# Reviewing a minibinder against Thalassolituus gamma-glutamylcyclotransferase

This site on gamma-glutamylcyclotransferase from Thalassolituus posed a problem of mixed chemistry. Built mostly from loops, it set aromatic rings and prolines among acidic and basic side chains, so a binder had to cover nonpolar surface while accommodating both kinds of charge.

Target sequence: MNDWLFVYGTLQQHWLADESKWPATADKKALRQLRRALQQQARWCGPAQIRGRLYRVAHYPGLICDPRGDWINGDLYALRQPQTLLPLLDAYEECSPAFPQPHEYQRVRCPVQVMAENGQRTLTRRAWVYRYNRSVAGLELLAGY

The starting design, a helical minibinder of 88 residues: MTPEEVRELYDMERRLRILLENRSAGVNIPLEEAKRELAKGIAVFRKILAILKREGFEKASPAVLKVFGELLAHVIVVAKELKEEEEQ

Predicted structure:
């Protein structure tokens, strides 16, 4: 059984690949480690969609998984070594035990639809996703697209 | 520091860090929105500094002190970027 990861925010890899885009305050060693881990331990499977509600949290998105929600765009990865990769992602998302609770994001499994080139949803994978884990009261709801 | 104060520090460091990541990636963030985030960052920084001065810096964990220093770095860089943007 493969583990899957759905990403919809800063973990999307084109940003990680271009170090000229990293801010001056970035922990470049940690970002390089994360990039190498994703490259070695995950395989991009293509665009995907998840049912939910996407909120504007400051200047980044926060997803609530919701089977009655909108289709939210993202990317799906197949994980080769989830036992080593997921702790790194949890630290990057600040939802490991070292971080104060309640964590802003929580890693959960949700159904995700894989997208074909023609835009049709082809099959379902149960994927790990970092859902928003705090109140969304007062946050702007983003269109699902 | 109370658990709530620690969380407030970590949250604000994260918010400003991601603000900088988004700006560097070319995401257009309205100037007034970025200024509001900067003001929040300065307010949290000052609040936590006052607590550390009152309780003694040596009593804070190394992890808290590291995040406090990172918050300061983010505040400085955001302030510089927004000043440069206004001068354009």
């Amino acid at each position: 059984m493969n583990d899957w990861l759905f990403v919809y925010g800063t973990l999307q890899q084109h940003w990680l690949a271009d170090e000229s885009k990293w801010p001056a305050t970035a922990d470049k060693k940690a970002l390089r480690q994360l990039r190498r881990a994703l490259q070695q331990q995950a395989r991009w499977c293509g665009p995907a969609q998840i049912r939910g509600r996407l909120y504007r949290v400051a200047h980044y998105p926060g997803l609530i998984c919701d089977p009655r929600g909108d289709w939210i765009n993202g990317d799906l990865y197949a994980l080769r070594q989830p036992q080593t990769l997921l702790p790194l992602l949890d630290a990057y998302e600040e939802c490991s035990p070292a971080f104060p609770q309640p964590h802003e994001y929580q890693r959960v499994r949700c159904p995700v639809q894989v997208m074909a080139e023609n835009g049709q949803r082809t099959l379902t994978r149960r994927a790990w996703v970092y859902r928003y884990n705090r109140s969304v009261a007062g946050l702007e709801l983003l269109a699902g697209y | 520091m109370t658990p709530e104060e620690v969380r407030e520090l970590y949250d604000m460091e994260r918010r400003l860090r991601i603000l900088l990541e988004n700006r560097s990636a070319g995401v257009n963030i309205p100037l007034e929105e970025a200024k509001r985030e900067l003001a929040k960052g300065i307010a949290v920084f000052r609040k936590i500094l006052a607590i550390l001065k009152r309780e003694g810096f040596e009593k804070a964990s190394p992890a808290v002190l590291k995040v406090f220093g990172e918050l300061l770095a983010h505040v400085i860089v955001v302030a510089k970027e927004l000043k440069e943007e206004e001068e354009q």

All structures and binding effects here were computed, making them plausible estimates rather than measurements.

## Round 1: I18R and N22Y

Together, I18R and N22Y in the binder's first helix were predicted to boost binding greatly, and both were kept. Arg18 preserved the isoleucine's contact with target Tyr60 and added a salt bridge to Glu93 and a hydrogen bond to Tyr105. Tyr22 traded the asparagine's hydrogen bond to the target backbone at His59 for one at Thr10, and nestled among Thr10, Tyr60, Pro61 and Tyr145. Both changes plausibly contributed.

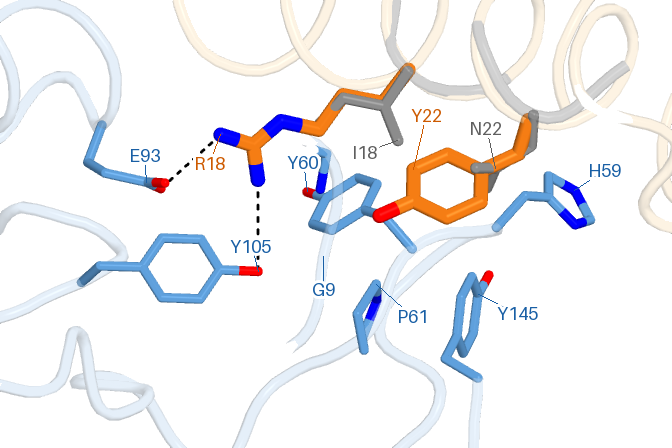
N22Y and I18R, with old side chains gray, new ones orange, and target residues including Thr10, Tyr60 and Glu93 blue. Each close-up shows one of several predicted models, with close polar atoms joined by dashes; the description keeps to bonds found in a majority of the models.

## Round 2: R18I

The reversion R18I was computed to be highly unfavorable and was dropped. The binder could no longer be placed reliably on the target. With Tyr22 present, position 18 apparently needed polar contacts like those to target Glu93 and Tyr105, which a hydrocarbon side chain cannot make.

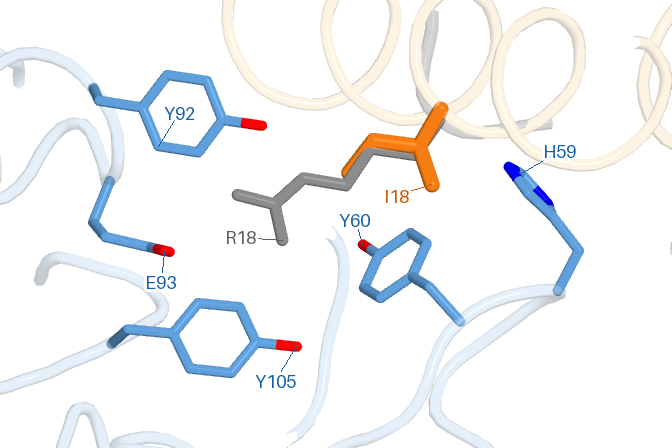
R18I beside target Tyr60, Glu93 and Tyr105.

## Round 3: S24A

S24A left predicted binding essentially unchanged and was not adopted. Near the end of the first helix, alanine gave up the serine's hydrogen bond to the backbone of target Lys21 but lay against Lys21 and Pro23, suggesting that the bond was dispensable.

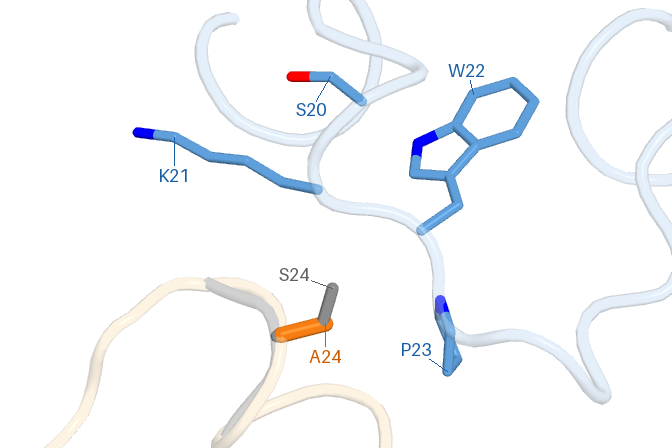
S24A beside target Lys21 and Pro23.

## Round 4: R7E and E21D

With R7E and E21D, the design was expected to be a much weaker binder and was discarded. Binder Arg7 had rested on target Pro100 and Pro102 and hydrogen-bonded to the Gln101 backbone, while binder Glu21 had covered Trp15 and Pro23. No dependable complex emerged to show whether the charge reversal or the shorter acid mattered more.

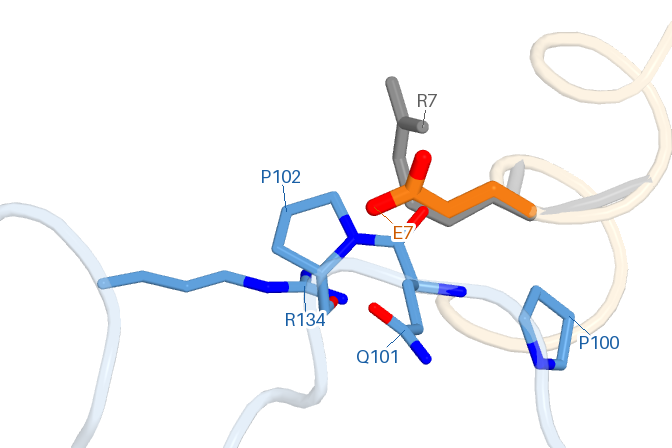
R7E near target Pro100, Gln101, Pro102 and Arg134, with the variant overlaid on the earlier design's placement.

## Round 5: R18I and S24A

Combining R18I with S24A was predicted to diminish binding sharply, and neither was kept. The binding arrangement was again uncertain. Given their separate results, removing the arginine that engaged target Glu93 and Tyr105 was the likely cause.

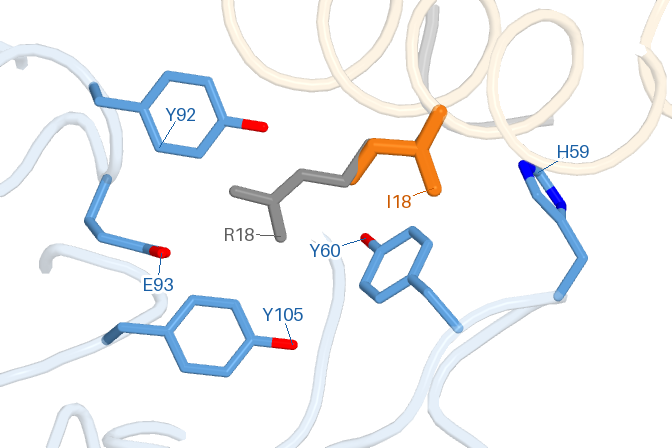
R18I among target His59, Tyr60, Tyr92, Glu93 and Tyr105.

## Round 6: R15L and Y22I

R15L and Y22I were computed to be strongly unfavorable and were rejected. Both original side chains had leaned on target Tyr60, and isoleucine lacks the ring and hydroxyl with which binder Tyr22 reached target Thr10. Either loss might have mattered, but no trustworthy bound structure was obtained.

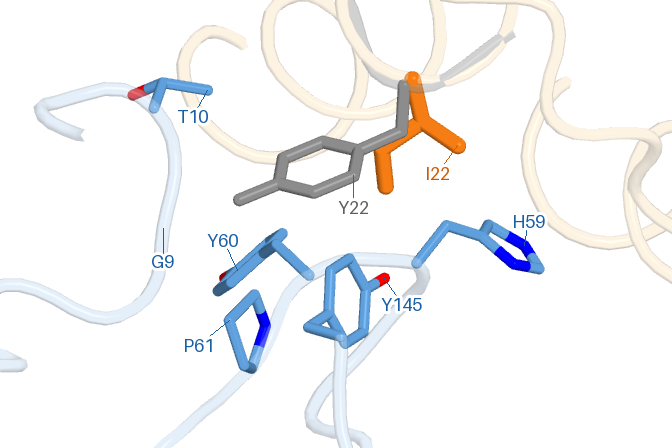
Y22I near target Thr10, Tyr60, Pro61 and Tyr145, with the variant superimposed on the earlier design's placement.

## Round 7: L20I and E37D

The pair L20I and E37D was predicted to diminish binding greatly and was set aside. Binder Ile20 kept the leucine's contact with target Pro23 but lost Thr25. On the second helix, Asp37 stayed against target His59 and gained a hydrogen bond to it. These modest shifts did not explain so large a drop.

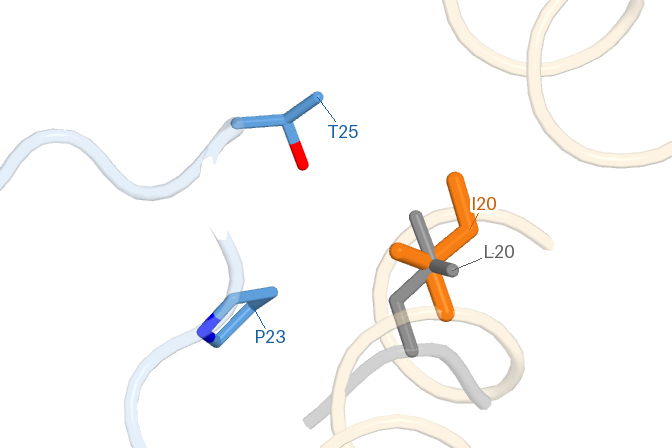
L20I beside target Pro23 and Thr25.

## Round 8: R7H

R7H was expected to give a weaker binder, so arginine stayed. Histidine still met target Pro100 and Pro102, moved the backbone hydrogen bond from Gln101 to Pro102, and replaced a like-charge approach to Arg134 with a hydrogen bond. These seemingly suitable contacts left the decline unexplained.

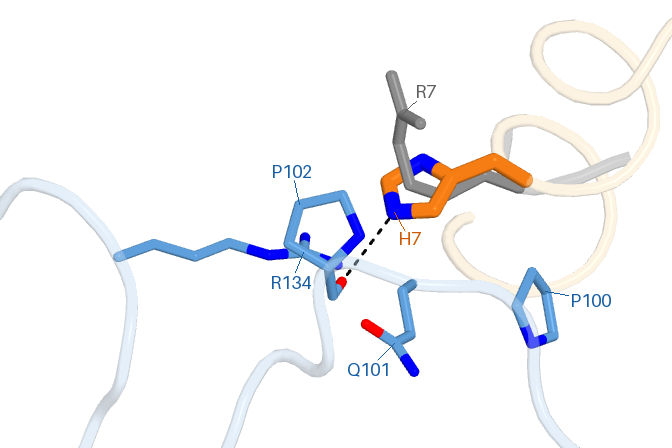
R7H with target Pro100, Gln101, Pro102 and Arg134.

## Round 9: E13H and R18Y

E13H and R18Y were computed to be favorable, and both joined the best design so far. Binder Glu13 had sat near another acid, target Glu94, which His13 only grazed, probably relieving repulsion. Tyr18 remained against target Tyr60 and replaced the salt bridge to Glu93 with a hydrogen bond. New hydrogen bonds also linked binder Arg17 and Glu21 to target Tyr92, and binder Ser24 to Trp15. Neither change could be credited alone.

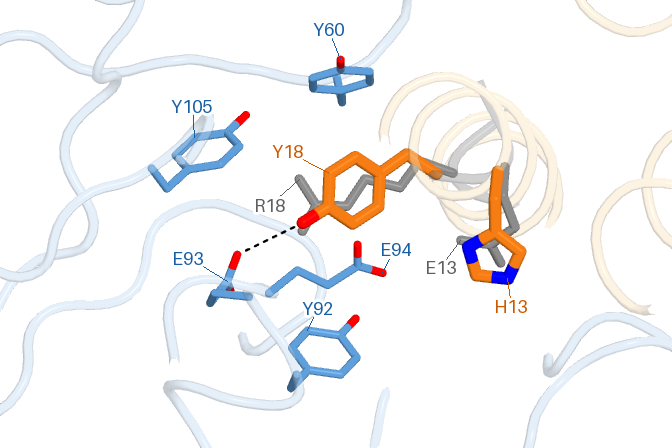
R18Y and E13H near target Tyr60, Glu93 and Glu94.

## Round 10: I29V

I29V was computed to be neutral and was not carried forward. Either side chain at this binder loop position reached target His59, so the extra carbon of isoleucine seemed to add little.

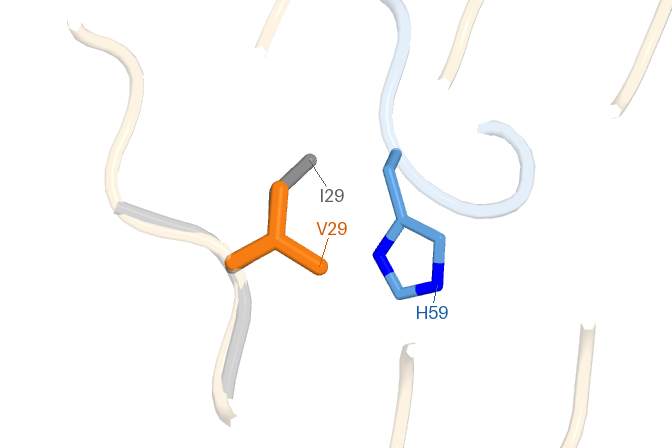
I29V beside target His59.

## Round 11: H13K

H13K was predicted to boost binding and was retained. Lysine turned a glancing contact with target Glu94 into a salt bridge, and binder Tyr18 gained contact with target Tyr105. The progression from acid through histidine to base suggested that position 13 benefited from complementing the target's negative charge.

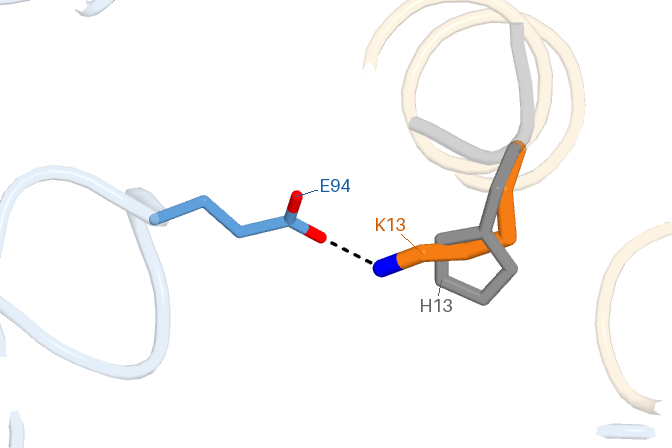
H13K beside target Glu94.

## Round 12: L20R and S24D

A design carrying L20R and S24D was expected to be a weaker binder and was abandoned. Arg20 left the leucine's place on target Pro23 and only brushed Asp27. Asp24 met target Pro23 and Lys28 but lacked the serine's hydrogen bonds to Trp15 and the Lys21 backbone. Binder Glu21 and Ala25 also came away from target Trp15 as binder Val27 moved in, a rearrangement that may have been costly.

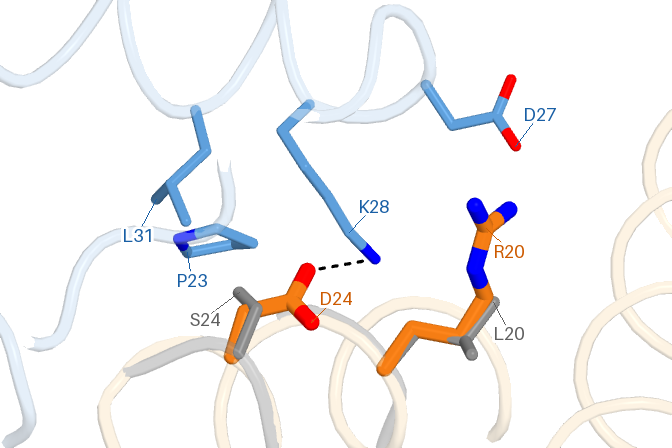
S24D and L20R near target Pro23, Asp27 and Lys28, with the old binder overlaid on the new placement.

## Round 13: K13G and Y18H

K13G with Y18H was predicted to diminish binding severely, and both were dropped. Glycine erased the salt bridge to target Glu94 and may have destabilized the helix. His18 still touched target Tyr60 but lost Tyr105 and the hydrogen bond to Glu93, so links to two neighboring acids vanished together.

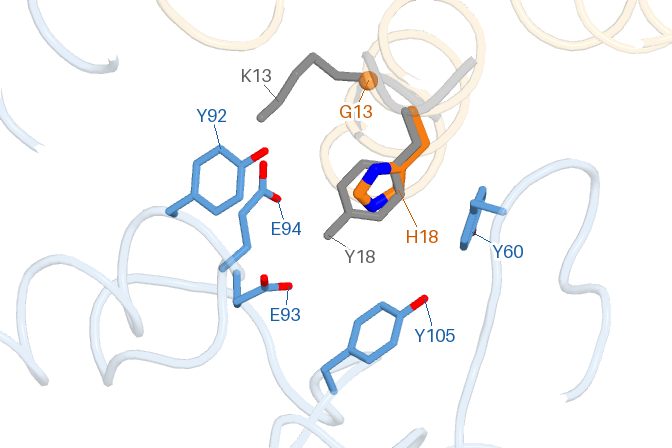
Y18H and K13G near target Tyr60, Glu93, Glu94 and Tyr105.

## Round 14: Y10F and E21Q

Y10F and E21Q were computed to be unfavorable and were not kept. Phe10 covered target Phe99 and Pro100 as tyrosine had. Gln21 held on to target Trp15 and the hydrogen bond to Tyr92, but no longer fitted closely against Pro23 or Tyr92. Binder Tyr18 and Tyr22 lost target Tyr105 and Gly9, respectively. A looser fit was a possible cause, though neither change was isolated.

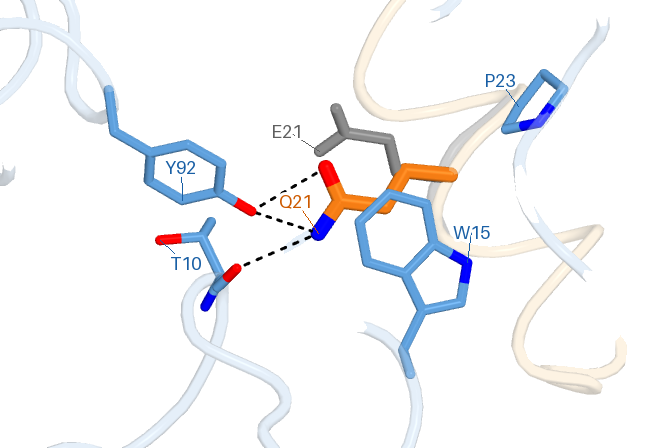
E21Q among target Thr10, Trp15, Pro23 and Tyr92.

## Round 15: R17Y and A73G

R17Y and A73G were predicted to diminish binding, leaving the best design so far in place. Tyr17 lay against target Pro23 and Ala26, forfeiting the arginine's salt bridge to Glu94 and hydrogen bond to the Tyr92 backbone. Binder Tyr18 also lost its bond to target Glu93. Position 73 remained marginal to target Thr25, although glycine could have loosened the third helix.

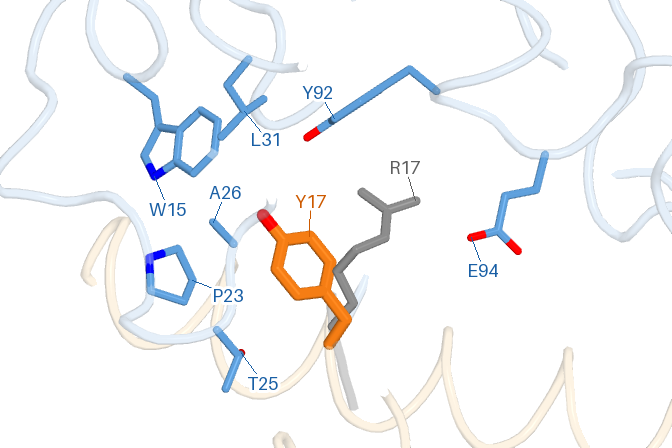
R17Y with target Pro23, Ala26, Tyr92 and Glu94.

## Round 16: V6R

V6R made no appreciable difference to predicted binding and was not adopted. Early in the first helix, arginine firmed up the valine's faint contact with target Pro100 and hydrogen-bonded to the Ala98 backbone. The cost of ordering a flexible side chain perhaps offset these gains.

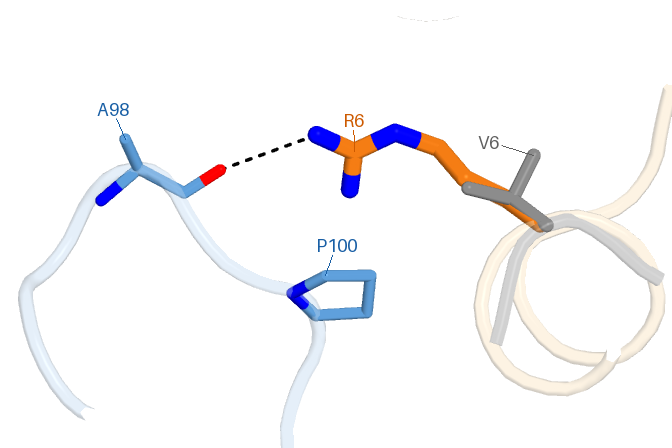
V6R beside target Ala98 and Pro100.

## Round 17: V27W

With V27W, the design was expected to bind about equally well, and valine stayed. From the binder's loop, tryptophan reached beyond target Tyr145 to His59, Tyr60, Pro61 and Leu142. The contacts did not reveal why wider coverage brought no benefit.

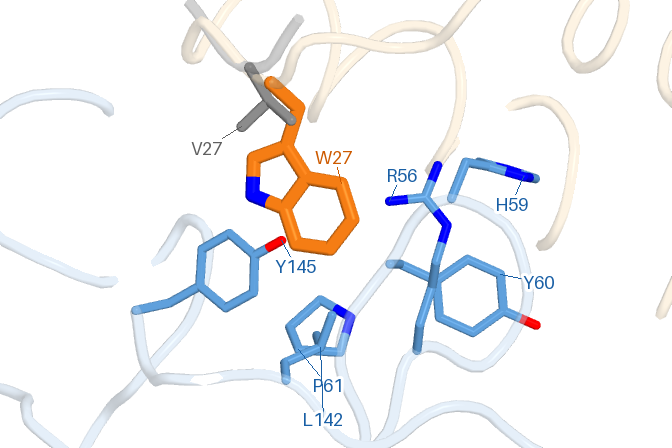
V27W near target His59, Tyr60, Pro61, Leu142 and Tyr145.

## The final design and what the target favors

The best design overall came from round 11: MTPEEVRELYDMKRRLRYLLEYRSAGVNIPLEEAKRELAKGIAVFRKILAILKREGFEKASPAVLKVFGELLAHVIVVAKELKEEEEQ

It carried E13K, I18Y and N22Y relative to the start and was expected to be a much stronger binder, with a confidently modelled interface.

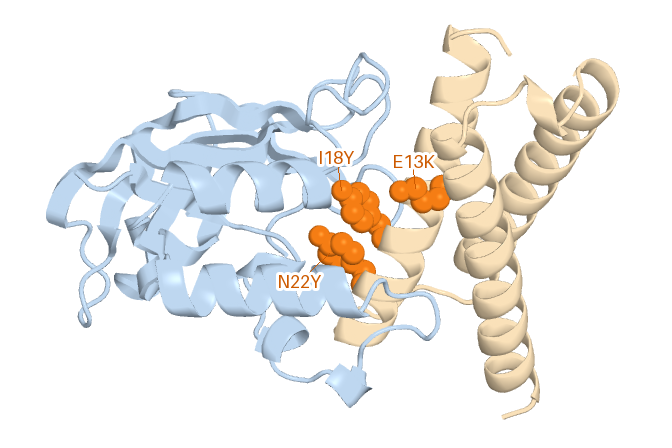
The final complex, with the target pale blue, the binder pale orange, and side chains differing from the start as orange spheres.

The predictions favored an interface carried by the binder's first helix, with basic side chains at 13, 14 and 17 facing target Glu94. Position 18 suited tyrosine or arginine, each able to lie against target Tyr60 while bonding to Glu93. Tyrosine at 22 fitted among target Thr10, Tyr60, Pro61 and Tyr145, though it was insufficient alongside Ile18. At position 7, beside target Pro100 and Pro102, arginine was preferred to histidine.

Paired changes argued more tentatively for keeping binder Arg15, Leu20 and Glu21, and even conservative-looking pairs lowered predicted binding. Extra bulk at 6 or 27 gained nothing evident, while trimming 24 or 29 was tolerated. Above all, the predictions favored avoiding an acid at 13, a short or purely nonpolar side chain at 18, and changes that gave up polar links to target Glu93 and Glu94.